Mutating a minibinder against a DUF305 domain protein

The target is a DUF305 domain-containing protein from Pseudonocardiaceae: MRRPLIAAACLIALTGCAGNGHAGHESTDHAGHDLAPTTPASAPAQAPVTSASGSAAPAVGDYNLADVMFLQMAVANHNRGIELVHLADKRPIREDLRNLSAAIRLTQEQELEQMKKWLTEWSQSTDVNPDPNAHAHHGGMPVTDAQSLAELGKLPDGEFEKQFIALLTAHQHNAVEFALTEGKEGASTPVKAFADKVVKSRTGQIQQLLNYQQQ

The starting binder is: MTAKEKLEEIAKKAAERGKAKDKEPQQVAYVLSFRKILLYVGKTDEEIVDIFEDMLEKGELEKLMELILKI

All structures and outcomes here are computed by a structural model and remain untested by experiment.

Trial 1 changes the binder's leucine 64 to phenylalanine and isoleucine 71 to alanine, and comes out behind the starting design in the prediction. Ile71 lies against the target's Pro142, Val143, Thr144 and Ala170, with a backbone hydrogen bond to Val143. Alanine only grazes that loop and loses the bond, while Phe64 trades the target's Ala170 for Ala166. The lost loop contact may be the cost, and the starting design remains the incumbent.

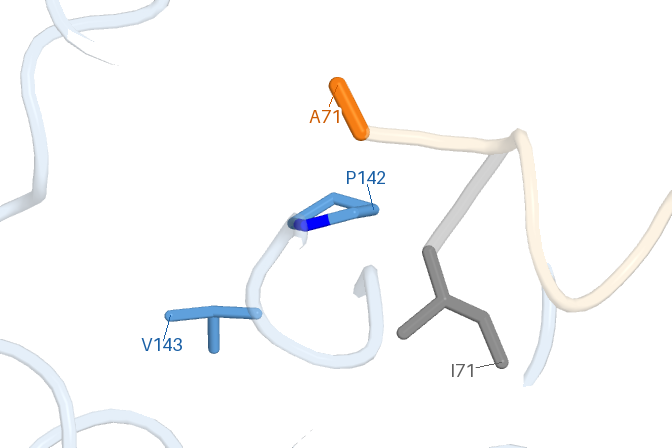
Isoleucine 71 to alanine near target Pro142 and Val143, with the old side chain gray, the new one orange and target residues blue. These views use one predicted model apiece and draw its polar contacts as dashes; the description keeps to bonds found in a majority of the models.

In trial 2, lysine 43 to threonine and glutamate 47 to glutamine are together predicted to boost binding. In the loop after the binder's second helix, Lys43 simply rests against the target's Gln207, whereas threonine hydrogen bonds to it. A short hydroxyl side chain plausibly suits that amide, though position 47, without a steady contact before or after, could contribute indirectly. Both mutations enter the incumbent.

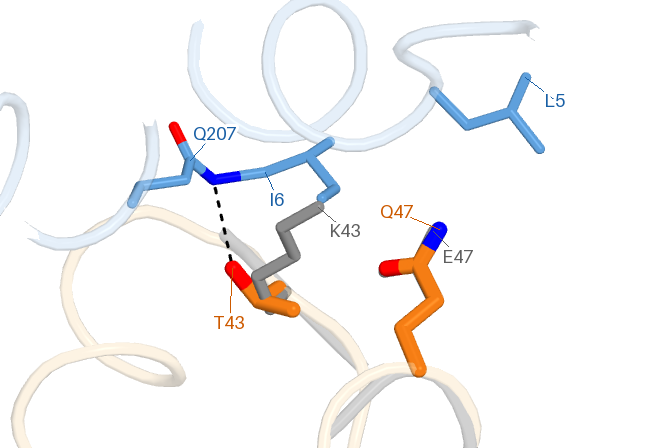
Lysine 43 to threonine and glutamate 47 to glutamine, with target Leu5, Ile6 and Gln207.

Trial 3, tyrosine 30 to leucine with isoleucine 51 to methionine, comes out ahead in the prediction. Leu30 gives up the tyrosine's contact with target Met141 and only brushes His173. On the binder's third helix, Met51 keeps the contact with target Gln214 and also reaches Leu210. That added hydrophobic contact may outweigh the lost ring, and the pair is carried forward.

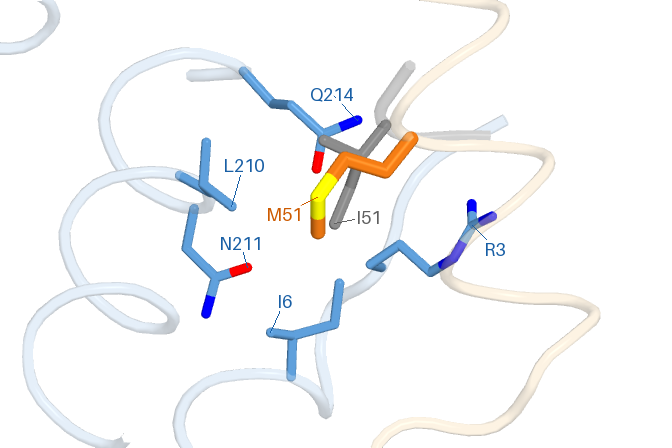
Isoleucine 51 to methionine, with target Leu210, Asn211 and Gln214.

Trial 4 combines leucine 38 to isoleucine, threonine 43 to proline, glutamine 47 to glutamate and isoleucine 48 to glutamine, and is computed to be strongly unfavorable. The model cannot place this binder reliably. In the incumbent, Leu38 meets target Gln207 and Leu210, Thr43 bonds to Gln207, and Gln47 now has a backbone hydrogen bond with target Arg3. Proline lacks the threonine's hydroxyl, but any of the four could be responsible, and none is kept.

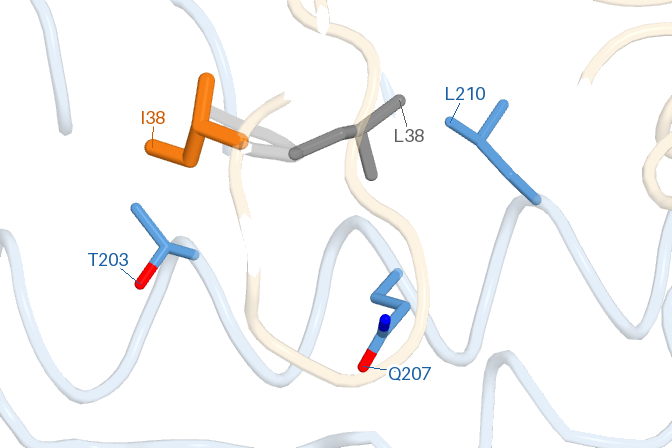
Leucine 38 to isoleucine, with target Thr203, Gln207 and Leu210.

With aspartate 50 to glutamate and leucine 67 to glutamine in trial 5, predicted binding is greatly reduced. Glu50 keeps the charge but loses the salt bridge to target Arg3, merely skimming Gln214. On the binder's fourth helix, Leu67 touches target Ala166 and Leu167, while glutamine retains only Leu167. An amide is probably a poor partner for this nonpolar patch, and the incumbent stands.

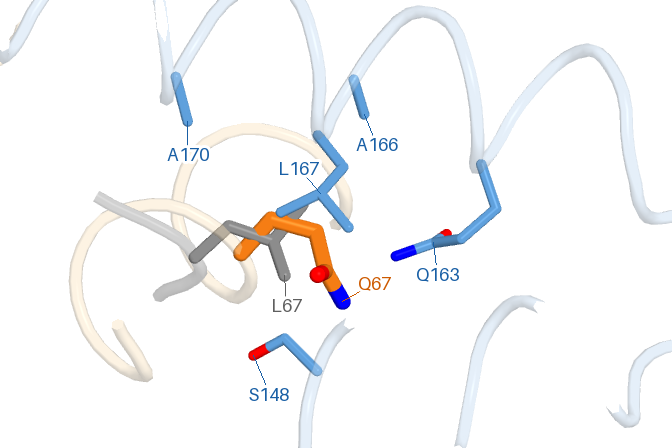
Leucine 67 to glutamine, with target Gln163, Ala166 and Leu167.

Trial 6, glutamate 46 to methionine and glutamate 60 to isoleucine, falls far behind in the prediction and is dropped. Position 46 loses only a faint contact with target Arg3. Glu60, however, forms a salt bridge with target Lys162, which isoleucine replaces with a contact to Gln213. The missing charge pair is the more obvious suspect.

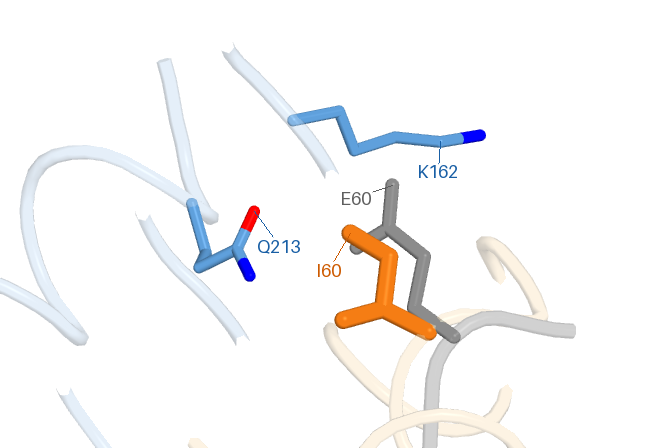
Glutamate 60 to isoleucine, with target Lys162 and Gln213.

Glutamine 47 to aspartate and leucine 67 to glutamate, in trial 7, are predicted to diminish binding sharply. No trustworthy arrangement emerges. Burying a carboxylate against target Ala166 and Leu167 would be costly, which may explain the result, but the incumbent is retained without a verdict on either mutation alone.

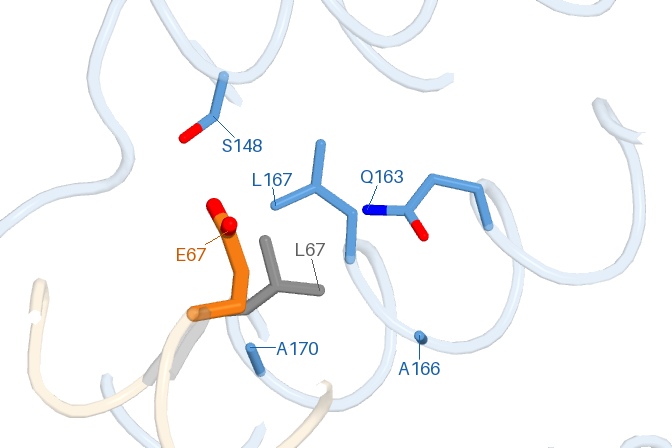
Leucine 67 to glutamate, with target Ala166, Leu167 and Ala170.

Trial 8 takes valine 41 to methionine and methionine 55 to glutamine, and is computed to be very unfavorable. Met41 keeps the valine's contacts with target Thr203 and Gln207 and adds Gly204, but Gln55 hardly reaches Leu210, which the methionine covered. The binder's Lys70 also abandons target Asp145 and Ser148 for Glu151. Poorer hydrophobic cover of Leu210 is one plausible cause, and the pair is discarded.

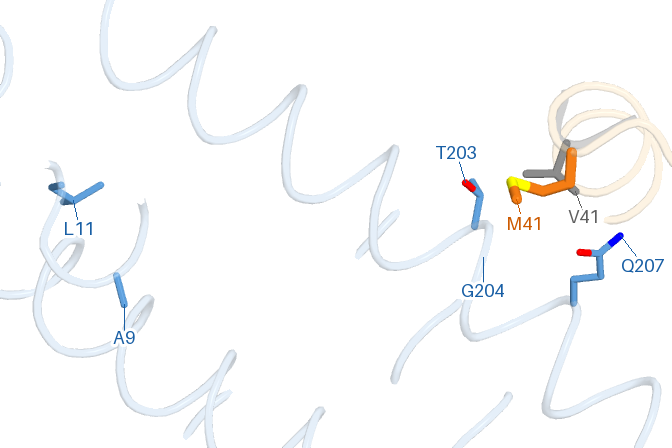
Valine 41 to methionine, with target Thr203, Gly204 and Gln207.

In trial 9, alanine 29 to valine, tyrosine 40 to isoleucine, glutamate 46 to valine and glutamine 47 to isoleucine come out far behind in the prediction. The binder's position becomes uncertain. The mutations remove the ring lying against target Thr203 and two polar side chains near Arg3. They also add four beta-branched residues to helices, which might strain the fold. The incumbent stays.

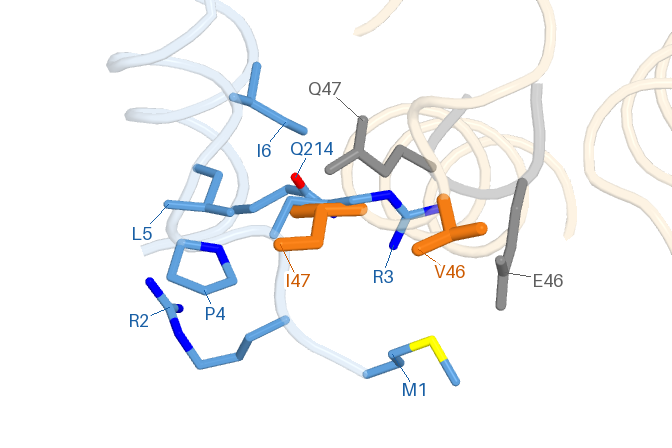
Glutamine 47 to isoleucine and glutamate 46 to valine, with target Arg3, Leu5 and Gln214.

Predicted binding is much reduced in trial 10 by valine 41 to tyrosine with aspartate 50 to glutamate. Tyr41 gains a hydrogen bond to the backbone of target Lys200 and a contact with Gly204. Yet Glu50 again misses Arg3, and the binder's Met55 leaves target Leu210. As in trial 8, extra contacts at position 41 do not rescue the variant, which is set aside.

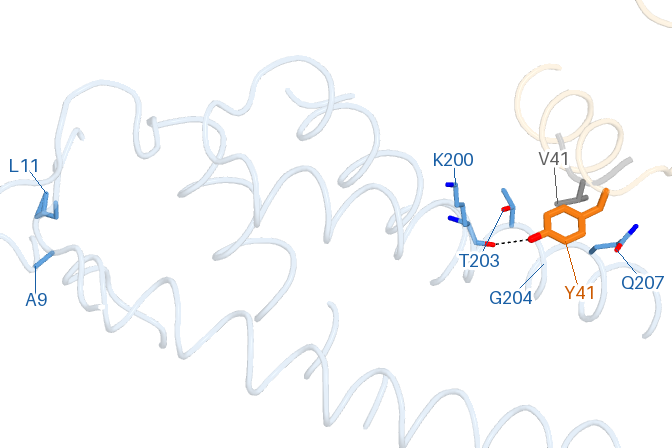
Valine 41 to tyrosine, with target Lys200, Thr203, Gly204 and Gln207.

Trial 11, leucine 67 to phenylalanine and isoleucine 68 to tyrosine, is predicted to diminish binding severely. The original pair fits against target Ala166, Leu167, Ala170 and His173. Two adjacent rings may be too bulky there, though the modelled complex is too uncertain to show it. Neither is adopted.

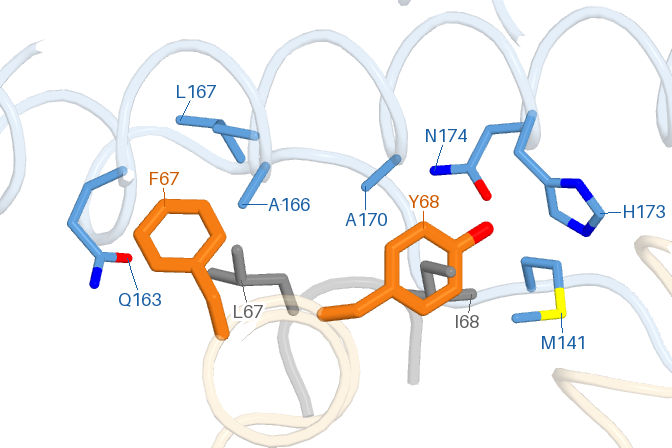
Isoleucine 68 to tyrosine and leucine 67 to phenylalanine, with target Ala166, Leu167, Ala170 and His173.

For trial 12, glutamine 47 to histidine and leucine 69 to lysine are computed to be highly unfavorable, leaving the incumbent in place. The model finds no dependable fit. Gln47 has only its backbone bond with target Arg3, and Leu69 scarcely meets Met141, so the contacts do not explain so large an effect.

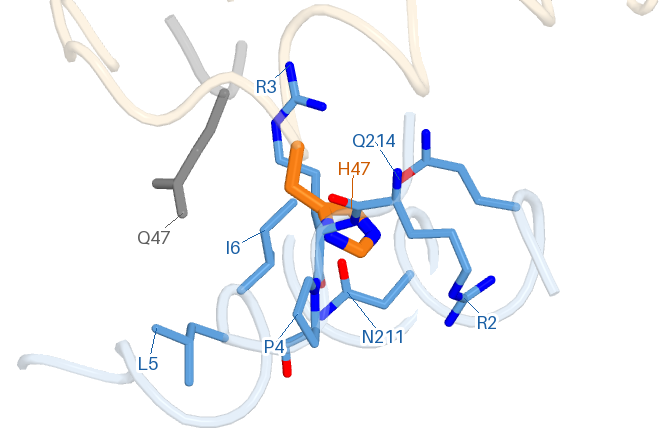
Glutamine 47 to histidine, with target Arg3, Leu5 and Gln214.

Trial 13 pairs phenylalanine 34 to isoleucine with glutamine 47 to glutamate, and lands far behind in the prediction. Phe34, on the binder's second helix, spans target Thr169, His173, Ile206 and Leu210, whereas isoleucine keeps just a glancing contact with His173. The binder shifts, its Val41 leaves target Gln207, and Glu47 rests against target Leu5. The smaller side chain probably cannot bridge the two target helices, and the variant is rejected.

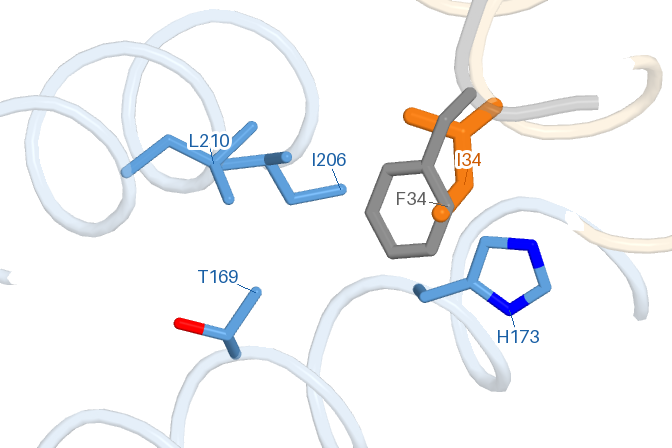
Phenylalanine 34 to isoleucine, with target Thr169, His173, Ile206 and Leu210.

In trial 14, glycine 42 to isoleucine and leucine 67 to tryptophan leave predicted binding greatly reduced. The docking is unreliable. Tryptophan may crowd target Ala166 and Leu167, while Gly42, which has no steady target contact, may allow a turn in the binder that isoleucine resists. The incumbent holds.

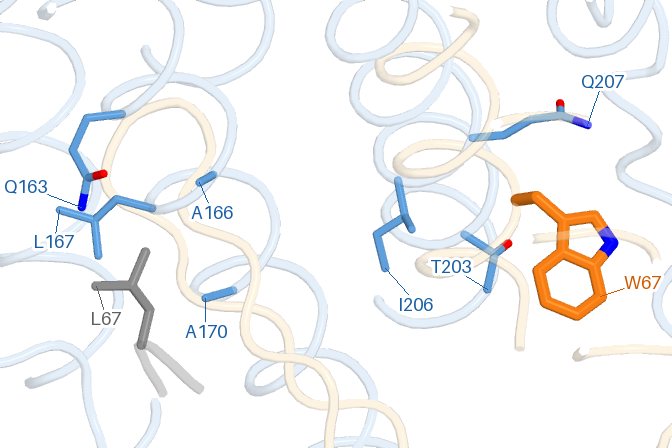
Leucine 67 to tryptophan, with target Gln163, Ala166 and Leu167.

Trial 15, glutamine 47 to leucine and glutamate 60 to aspartate, is computed to be markedly unfavorable and is not kept. No clear binding geometry results. Aspartate could be too short to reach target Lys162, but the simultaneous change near Arg3 leaves that a guess.

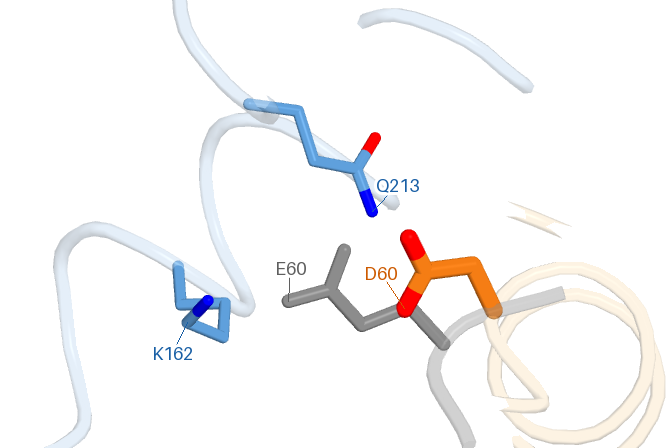
Glutamate 60 to aspartate, with target Lys162 and Gln213.

Phenylalanine 34 to methionine, isoleucine 37 to phenylalanine, isoleucine 48 to asparagine and leucine 67 to glutamine make up trial 16, which is predicted to diminish binding heavily. The model cannot settle on a complex. Phe34 and Ile37 share target Ile206, with Ile37 also touching Val176 and Thr203, so moving the ring along the helix may spoil their fit. Position 67 also turns polar again, and the incumbent is unchanged.

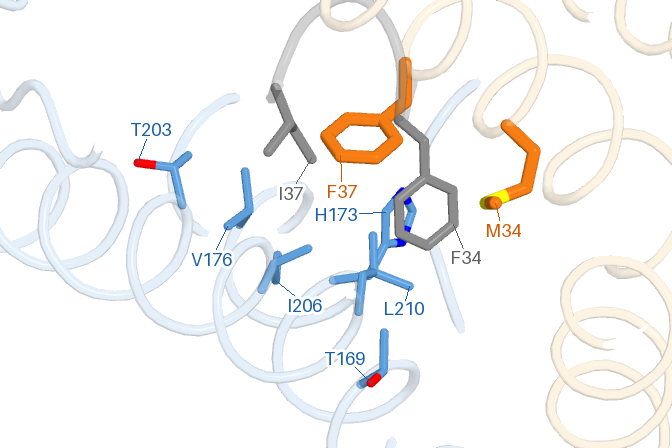
Isoleucine 37 to phenylalanine and phenylalanine 34 to methionine, with target His173, Val176, Thr203 and Ile206.

Trial 17 introduces leucine 38 to phenylalanine, leucine 64 to isoleucine, leucine 67 to methionine and lysine 70 to histidine, and predicted binding is improved. The binder shifts as Phe38 adds target Thr203 to its contacts with Gln207 and Leu210. Ile64 and Met67 leave the area around target Ala166 for Gln213, with Met67 also meeting Lys162. His70 hydrogen bonds to target Glu151, replacing the lysine's bonds to Asp145 and Ser148.

Along the binder's second helix, Leu30 reaches target Met141, Lys36 forms a salt bridge with Glu177, and Tyr40 meets Leu180. Phe34, Ile37 and Val41 lose target Leu210, Ile206 and Gln207, respectively. The gain seems to come from this reseating, for which no single mutation can be credited, and all four are kept.

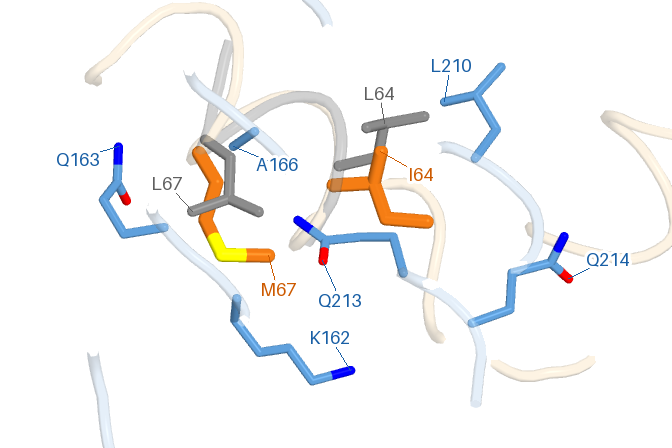
Leucine 67 to methionine and leucine 64 to isoleucine, with target Lys162, Ala166 and Gln213.

This incumbent, combining trials 2, 3 and 17, is the best design, far ahead of the start in the prediction and with a confidently modelled interface: MTAKEKLEEIAKKAAERGKAKDKEPQQVALVLSFRKIFLYVGTTDEQIVDMFEDMLEKGELEKIMEMILHI

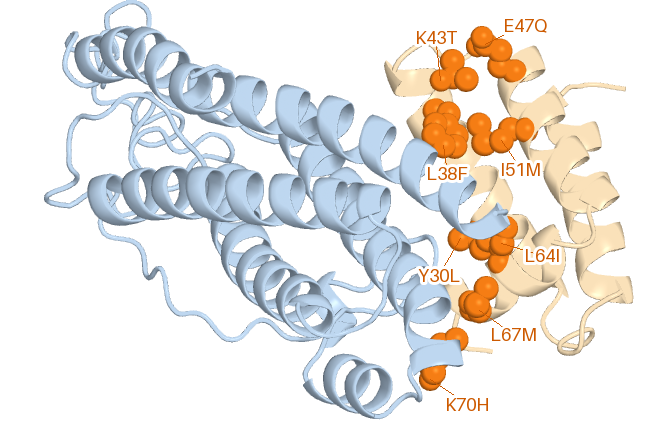
The final complex, with the target pale blue, the binder pale orange and side chains that differ from the start as orange spheres.

The predictions favor a binder that lays a hydrophobic helix face across the target's Thr169 to Leu180 and Val199 to Leu210 stretches. That means an aromatic ring at binder position 34 against target His173 and Ile206, compact aliphatic residues at 37 and 41 near Thr203, and leucine or phenylalanine at 38 with methionine at 55 over Leu210. Polar partners line the edge: binder Ser33 bonds to target His173 and Glu177, Lys36 to Glu177, Tyr40 to Asp196, and His70 to Glu151.

On the fourth helix, the predictions favor nonpolar, nonaromatic side chains at 64, 67 and 68. Glutamine, glutamate or a large ring at 67, loss of the ring at 34, and replacement of Gln47, Asp50 or Glu60 all look best avoided, although each was tried only alongside other mutations.